Side-chain replacements in a nanobody directed at ribosomal protein bS6

The target was small ribosomal subunit protein bS6, with the sequence: MRPYEIMVILDPTLDERTVAPSLETFLNVVRKDGGSVEKVDIWGRRRLAYEIAKHAEGIYVVIDLKAEPATVSELDRQLSLNESVLRTKVMRTDKH

The starting nanobody, numbered sequentially rather than by an antibody scheme, was: EVQLVESGGGLVKPGGSLRLSCAASGRTDKIYEMAWFRQAPGKEREFVSAIIPFDDMVYADSVKGRFTISRDNAKNSLYLQMNSLRAEDTAVYYCAASREVAPEFRPEDYDYWGQGTLVTVSS

Structure prediction before any mutation:
Amino acid sequence: MRPYEIMVILDPTLDERTVAPSLETFLNVVRKDGGSVEKVDIWGRRRLAYEIAKHAEGIYVVIDLKAEPATVSELDRQLSLNESVLRTKVMRTDKH
Amino acid sequence: EVQLVESGGGLVKPGGSLRLSCAASGRTDKIYEMAWFRQAPGKEREFVSAIIPFDDMVYADSVKGRFTISRDNAKNSLYLQMNSLRAEDTAVYYCAASREVAPEFRPEDYDYWGQGTLVTVSS
Repeated sequence: MRPYEIMVILDPTLDERTVAPSLETFLNVVRKDGGSVEKVDIWGRRRLAYEIAKHAEGIYVVIDLKAEPATVSELDRQLSLNESVLRTKVMRTDKH
Repeated sequence: EVQLVESGGGLVKPGGSLRLSCAASGRTDKIYEMAWFRQAPGKEREFVSAIIPFDDMVYADSVKGRFTISRDNAKNSLYLQMNSLRAEDTAVYYCAASREVAPEFRPEDYDYWGQGTLVTVSS
């Protein structure tokens, strides 16, 4: 198990109250594989540097987790297929 | 604890160039945005430029095309290349950093600040 950070930009038209519940179905991939979700930090709406899918804003979420690399790759793949996910970035936080 | 130290300010003639540097030290692993602000005498601190997550660059309209922000992660340093300087660019320039992306790039959105470096553009 290695520490990871995933930053996700979501469709700004989502109701912020539904963001955390919607993410739980994705995060269960981590838990099912024996990993852990350490923190889900929902920053809210922020302006984007450029439009993504005709949106000038996005909902930023930062997720700290511990998982195997393959589990994180699958999570990233599932997030990337979702129409409400505008961008993702995965980072190992124990590396420089 | 993050410390920011600006350098590179000075006196320059209109049309000239300067390159500002900001050295970051301390716990920089959760810094998601770094920015330049400036404050002219008698004015409020105003946004100049930022690097936000995904290495995206944002510029205030007044500096677009003239200023270029960049970052060297190996040196934990932020830079501002200022070209085609004008008298209205005269200000103290501040480096700022945040543990989040600033919603509107307001000074209150930034957690850490440098002491500033003076840029004077005068004929």

All structures and effects on binding were predicted by a computational model, and none was measured.

(1) The first mutant changed Val58 to Met in CDR2 of the binder, where the valine had rested against target Ala49. It ranked far lower than the starting design, which remained the baseline. The model could not place the mutant reliably on the target, so there were no contacts to explain the result.

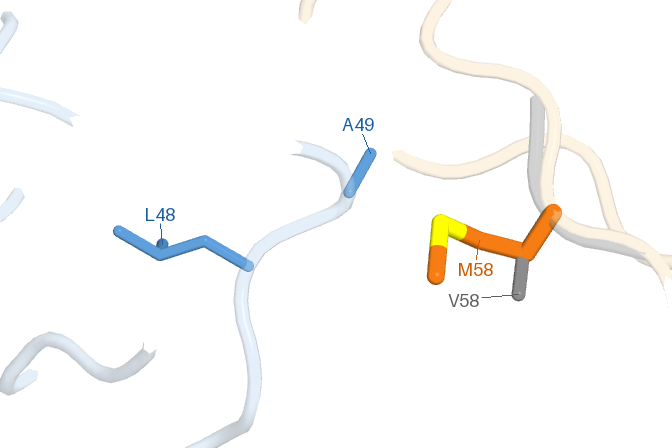
Val58 to Met, laid onto the earlier pose near target Leu48 and Ala49, with the old side chain in gray, the new one in orange and target residues in blue. In every panel, a dashed line is a polar contact in that particular model; a bond that most other predictions lack is treated as absent in the text.

(2) In CDR1, Asp29 to Arg replaced a binder residue that had no stable contact with the target. Predicted affinity increased, and the mutant became the baseline. Arg29 formed a salt bridge with target Glu5 and lay against target Thr93, while binder Asp56 and Val58 eased away from target Ala49. A positive charge probably suited this acidic area, where binder Lys30 already paired with target Glu5 and Asp64.

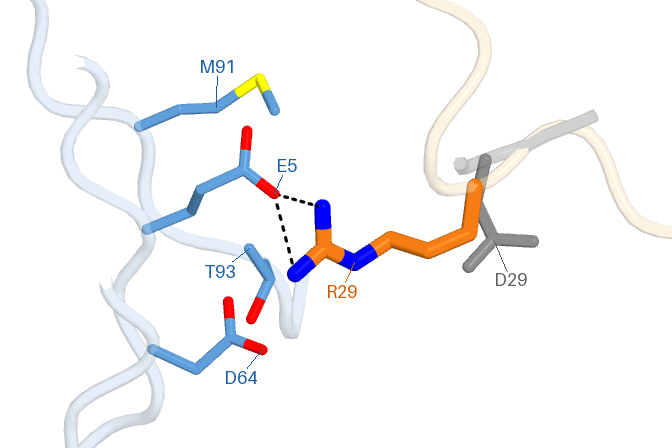
Asp29 to Arg, shown with target Glu5, Asp64, Met91 and Thr93.

(3) Val58 to Met was next made in the baseline carrying Arg29, where the valine only grazed target Ala49. This mutant was predicted to bind better and was carried forward. Met58 and binder Asp56 both packed against Ala49, and binder Pro53 reached target Tyr60, although a salt bridge between binder Asp55 and target Lys89 was lost. The longer side chain may have spanned a gap left by valine. Given the first mutant, its value appeared to depend on the rest of the binder.

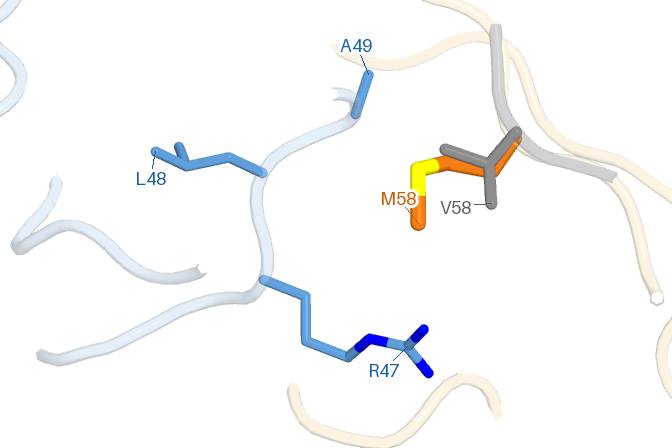
Val58 to Met beside target Arg47, Leu48 and Ala49, with the old binder laid onto the new pose.

(4) Pro53 to Ser altered a CDR2 residue that touched target Met7 and Tyr60. Predicted affinity decreased sharply, and proline was retained. No dependable model of the complex emerged. Proline offers a nonpolar ring and restricts the backbone, so serine may have both removed packing and loosened the loop.

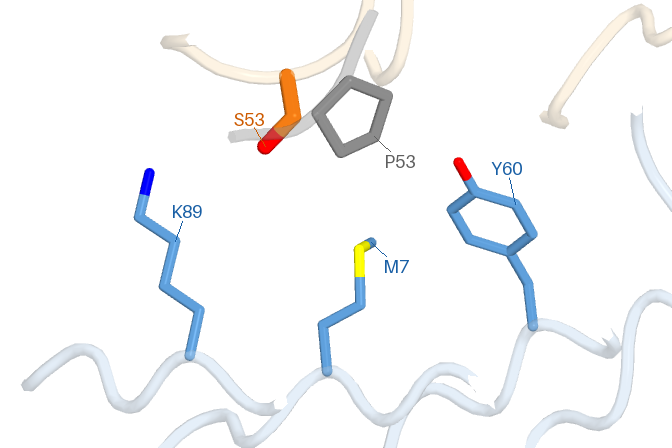
Pro53 to Ser, laid onto the earlier pose with target Met7, Tyr60 and Lys89.

(5) Met58 to Tyr put an aromatic ring at the CDR2 position that lay against target Ala49. The mutant ranked lower than the baseline and was set aside. Tyr58 only brushed target Arg47, and binder Arg29 lost its contact with target Thr93. The rigid ring probably could not settle against Ala49 as the flexible methionine had.

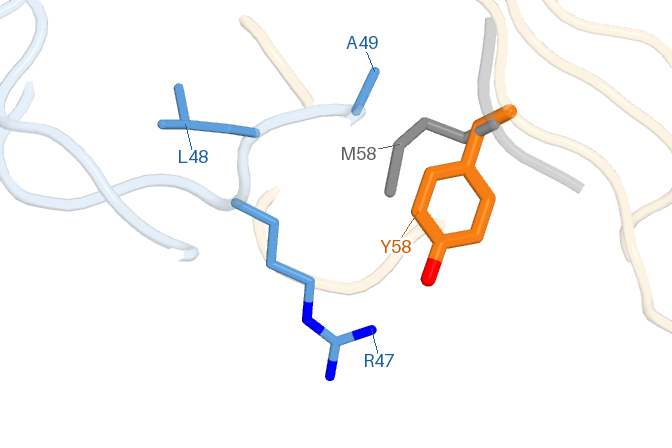
Met58 to Tyr, shown with target Arg47, Leu48 and Ala49.

(6) Two replacements were combined, Phe54 to Glu in CDR2 and Val101 to Glu in CDR3. Phe54 had packed against target Met7, Ile9, Arg87, Thr88 and Lys89. Val101 had touched target Trp43, Arg46 and Tyr60, with a backbone hydrogen bond to Arg46. The pair was predicted to diminish binding greatly, and neither was kept. The mutant had no well-defined bound position. Burying carboxylates where nonpolar groups had been was probably costly, although the two effects could not be separated.

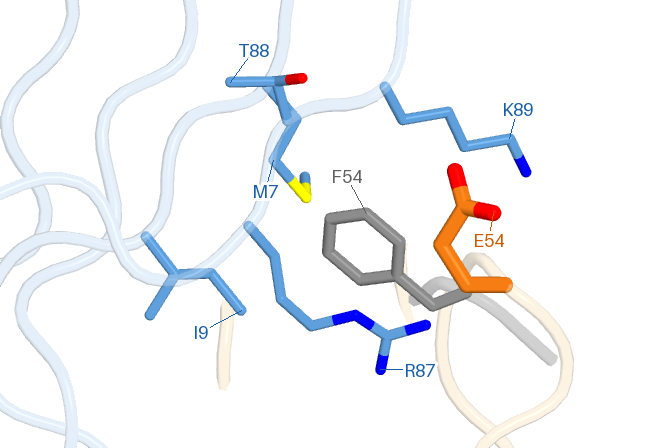
Phe54 to Glu, laid onto the earlier pose with target Met7, Ile9, Arg87, Thr88 and Lys89.

(7) Phe54 to Tyr added a hydroxyl to the binder ring that sat among target Met7, Ile9 and Arg87 to Lys89. The mutant was predicted to bind far worse, leaving the baseline unchanged. Its placement on the target was uncertain. The hydroxyl may have met a close-fitting surface that offered it neither room nor a hydrogen-bond partner.

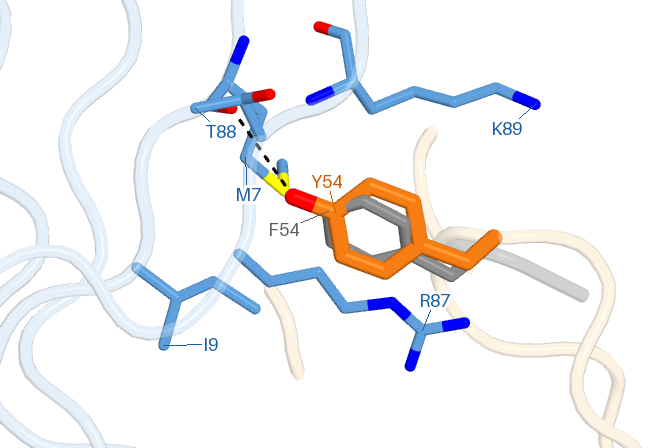
Phe54 to Tyr, shown with target Met7, Ile9, Arg87, Thr88 and Lys89.

(8) Arg29 to Ser placed a small, neutral residue at the CDR1 position that had engaged target Glu5 and Thr93. Predicted affinity decreased, so arginine stayed. Ser29 made no lasting contact with the target. Arginine's earlier advantage over aspartate therefore seemed to involve its own charge and reach, beyond the removal of an acid.

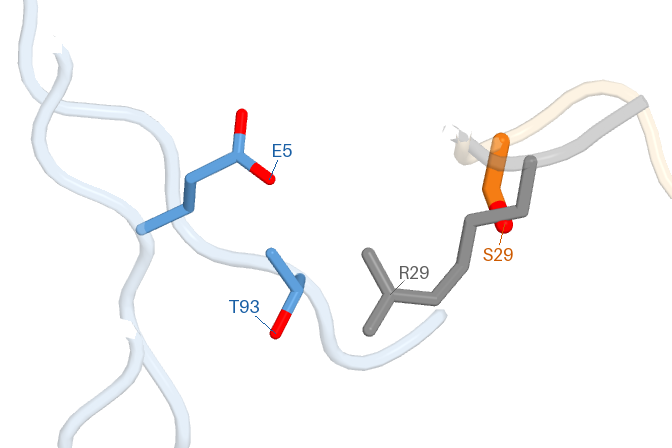
Arg29 to Ser, shown with target Glu5 and Thr93.

(9) In CDR3, Val101 to Thr exchanged a methyl group for a hydroxyl in a side chain that met target Trp43, Arg46 and Tyr60. This mutant ranked lower and was not adopted. Thr101 preserved the contacts with Trp43 and Arg46, including the backbone hydrogen bond, but lost Tyr60. Contacts in CDR2 also shifted, with binder Asp56 leaving target Tyr50. Since the two side chains are similar in shape, the aromatic surroundings probably favored the less polar valine.

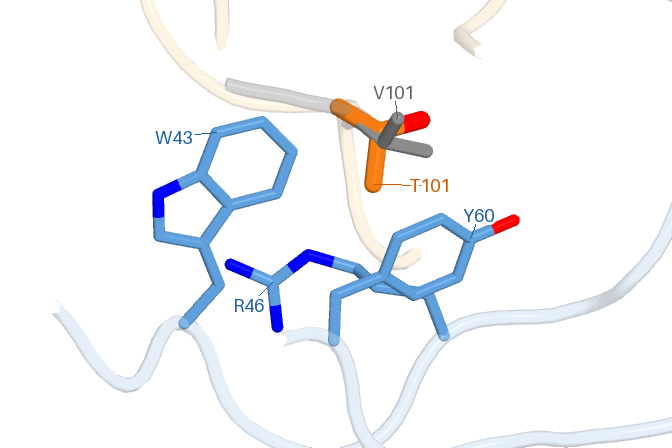
Val101 to Thr, shown with target Trp43, Arg46 and Tyr60.

(10) Glu100 to Lys reversed a charge in CDR3. The glutamate had touched target Trp43 and formed a salt bridge with target Arg46, while lying near the like charge of target Asp41. The replacement was predicted to boost binding and entered the baseline. Lys100 kept the Trp43 contact and paired with Asp41 instead of Arg46. Relief of the repulsion, together with the new pairing, apparently outweighed the bridge that was given up.

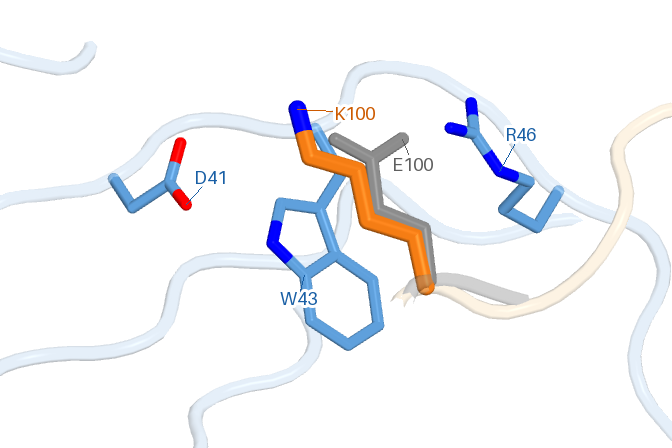
Glu100 to Lys, shown with target Asp41, Trp43 and Arg46.

(11) Tyr32 to Phe in CDR1 was made together with Lys100 to Glu in CDR3. Tyr32 had hydrogen-bonded to target Glu5 and packed against Glu5, Met7 and Trp43, while Lys100 had contacted target Asp41 and Trp43. Predicted affinity decreased greatly, and the baseline stood. The model found no convincing bound arrangement. Both replacements may have contributed, but the earlier baseline with Glu100 had docked and differed from this mutant only at position 32, which suggested an important role for the tyrosine hydroxyl.

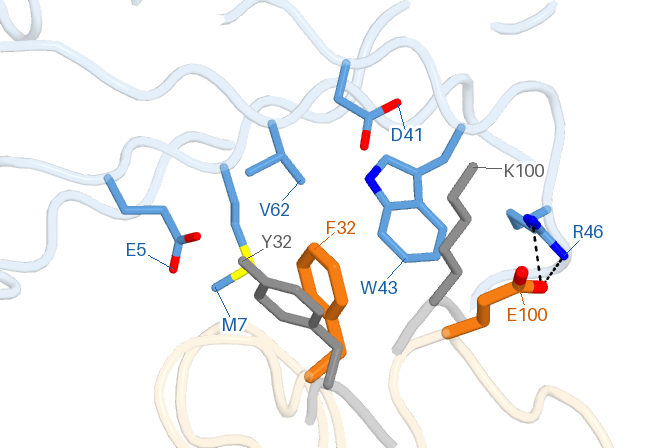
Tyr32 to Phe and Lys100 to Glu, shown with target Glu5, Met7, Asp41, Trp43, Arg46 and Val62.

(12) Phe54 to Met substituted a flexible nonpolar chain for the CDR2 ring lying against target Met7, Ile9 and Arg87 to Lys89. The mutant was predicted to bind worse and was dropped. Met54 reached all the same target residues, so the contacts alone did not explain the decrease. A broad, rigid ring may simply have filled the site more fully.

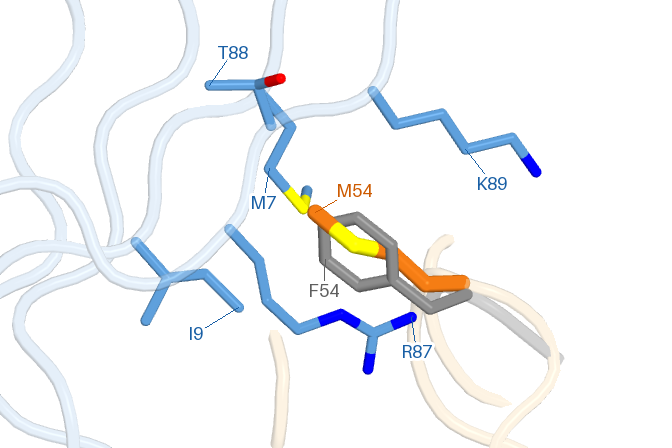
Phe54 to Met, shown with target Met7, Ile9, Arg87, Thr88 and Lys89.

(13) Glu33 to Asp in CDR1 was paired with Phe54 to Trp in CDR2. Glu33 had no consistent target partner, whereas Phe54 occupied the site formed by target Met7, Ile9 and Arg87 to Lys89. The mutant ranked higher, and both replacements passed into the baseline. Trp54 retained this packing and added a hydrogen bond to the backbone of target Thr88, although binder Pro53 lost touch with target Tyr60. Asp33 made no stable contact. The indole, a large ring bearing a hydrogen-bond donor, offered a plausible explanation, but neither replacement was tested alone.

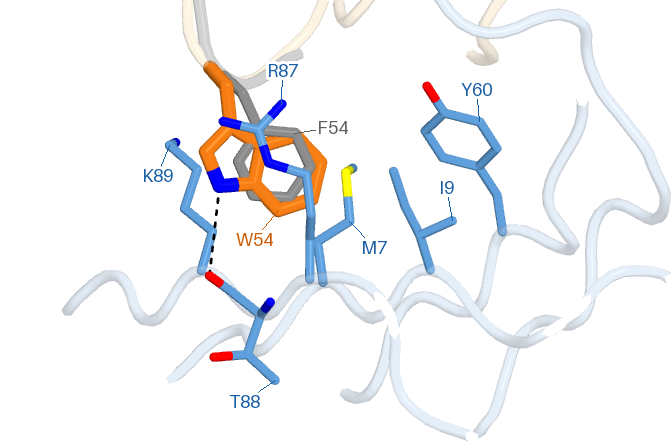
Phe54 to Trp, shown with target Met7, Ile9, Tyr60, Arg87, Thr88 and Lys89.

(14) Trp54 to Gln introduced an amide where the binder's indole had covered the site around target Met7 and Ile9 and bonded to the Thr88 backbone. A large decrease in predicted affinity followed, and tryptophan was kept. The complex could not be modelled with confidence. Glutamine can also donate a hydrogen bond, so that ability was probably insufficient without a broad nonpolar surface.

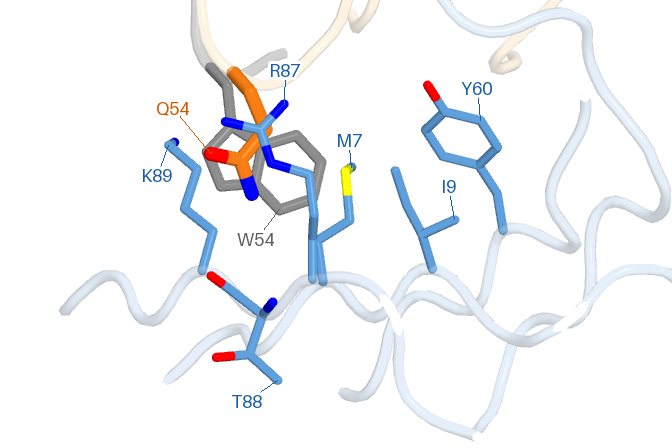
Trp54 to Gln, laid onto the earlier pose with target Met7, Ile9, Tyr60 and Arg87 to Lys89.

(15) Trp54 to Asp put a short, acidic side chain at the same binder position, whose target partners included Arg87 and Lys89 as well as Met7 and Ile9. This mutant ranked far below the baseline and was discarded. It adopted no reliable pose. Despite its basic residues, the site seemed to call for nonpolar bulk more than for an opposite charge.

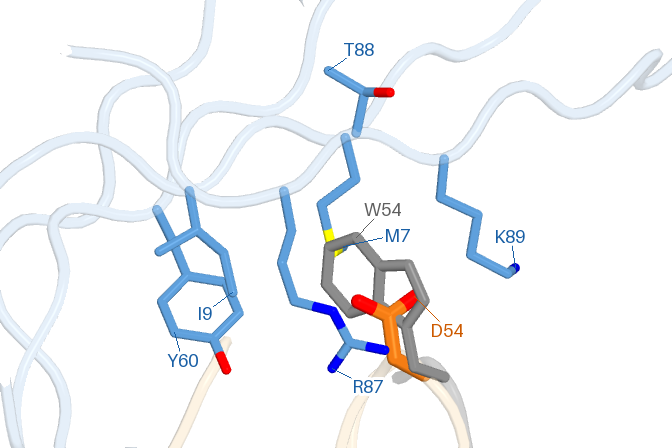
Trp54 to Asp, laid onto the earlier pose with target Met7, Ile9, Tyr60 and Arg87 to Lys89.

(16) Asp56 to Gly changed a CDR2 residue that rested on target Ala49 and Tyr50 and formed a salt bridge with target Arg87. The replacement was predicted to diminish binding strongly and was not retained. Gly56 made only a glancing contact with Ala49, against which binder Ile52 now packed in place of Met58. Loss of the salt bridge and packing was the likely cause, perhaps compounded by a more flexible loop.

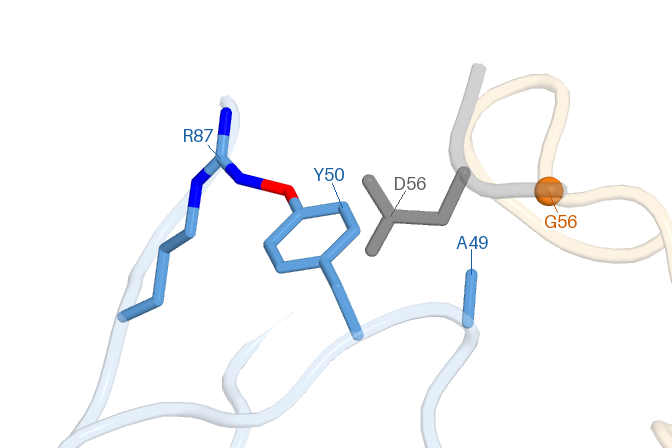
Asp56 to Gly, shown with target Ala49, Tyr50 and Arg87.

(17) Met58 to Ile in CDR2 was combined with Lys100 to Thr in CDR3. In this baseline, Met58 touched target Ala49 and Lys100 touched target Trp43. The mutant was predicted to bind far worse, and neither replacement was kept. Both contacts persisted, and Thr100 even added a hydrogen bond to target Arg46. The contacts thus did not account for the decrease, nor could it be assigned to either replacement.

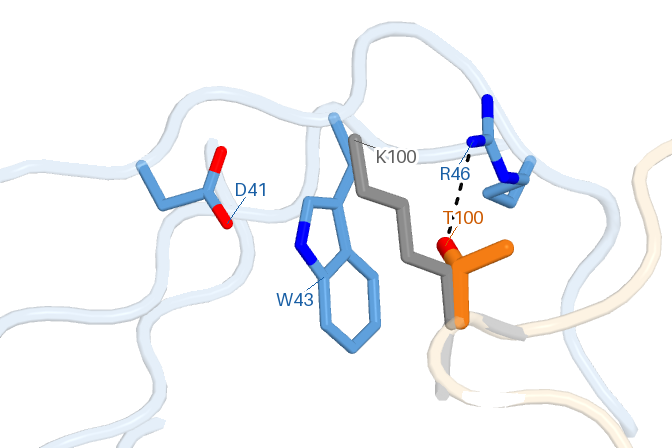
Lys100 to Thr, shown with target Asp41, Trp43 and Arg46.

The best design overall was mutant 13, which ranked far higher than the start and had a confidently predicted interface. It carried Asp29 to Arg, Glu33 to Asp, Phe54 to Trp, Val58 to Met and Glu100 to Lys.

Its sequence was: EVQLVESGGGLVKPGGSLRLSCAASGRTRKIYDMAWFRQAPGKEREFVSAIIPWDDMMYADSVKGRFTISRDNAKNSLYLQMNSLRAEDTAVYYCAASRKVAPEFRPEDYDYWGQGTLVTVSS

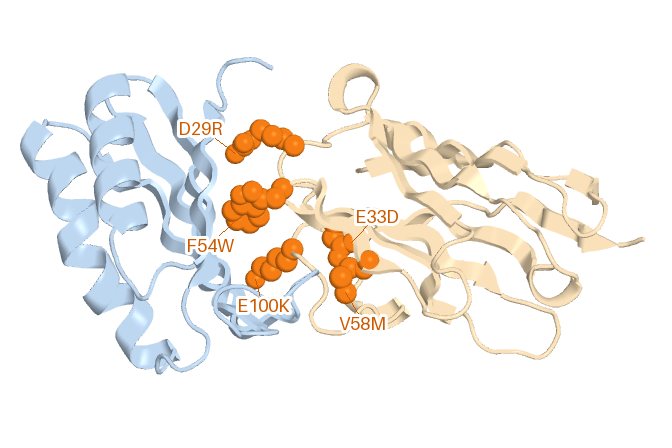
The final complex, with the target in pale blue, the binder in pale orange and the side chains that differ from the start as orange spheres.

Taken together, the predictions favored a large aromatic residue at binder position 54, against target Met7, Ile9 and Arg87 to Lys89. Tryptophan, accompanied by Asp33, ranked above phenylalanine, and methionine ranked below it. Elsewhere in CDR2, they favored proline at 53 against target Met7 and aspartate at 56 opposite target Arg87. A flexible methionine at 58 suited target Ala49, but only once binder Arg29 was present.

Near the target's acidic residues, the predictions favored positive charges and hydrogen-bond donors. Binder Lys30, which was never varied, paired with target Glu5 and Asp64, and binder Tyr32 directed its hydroxyl to Glu5. Arginine at 29 and lysine at 100 both outranked acids, although their salt bridges did not persist in the final model, where they packed against target Thr93 and Trp43, respectively. A nonpolar valine at 101 suited target Trp43, Arg46 and Tyr60. The changes to avoid, on these predictions, were tyrosine or a smaller polar or acidic residue at 54, serine at 53, glycine at 56, tyrosine at 58, acids at 29 or 100, added polarity at 101 and, probably, loss of the hydroxyl at 32.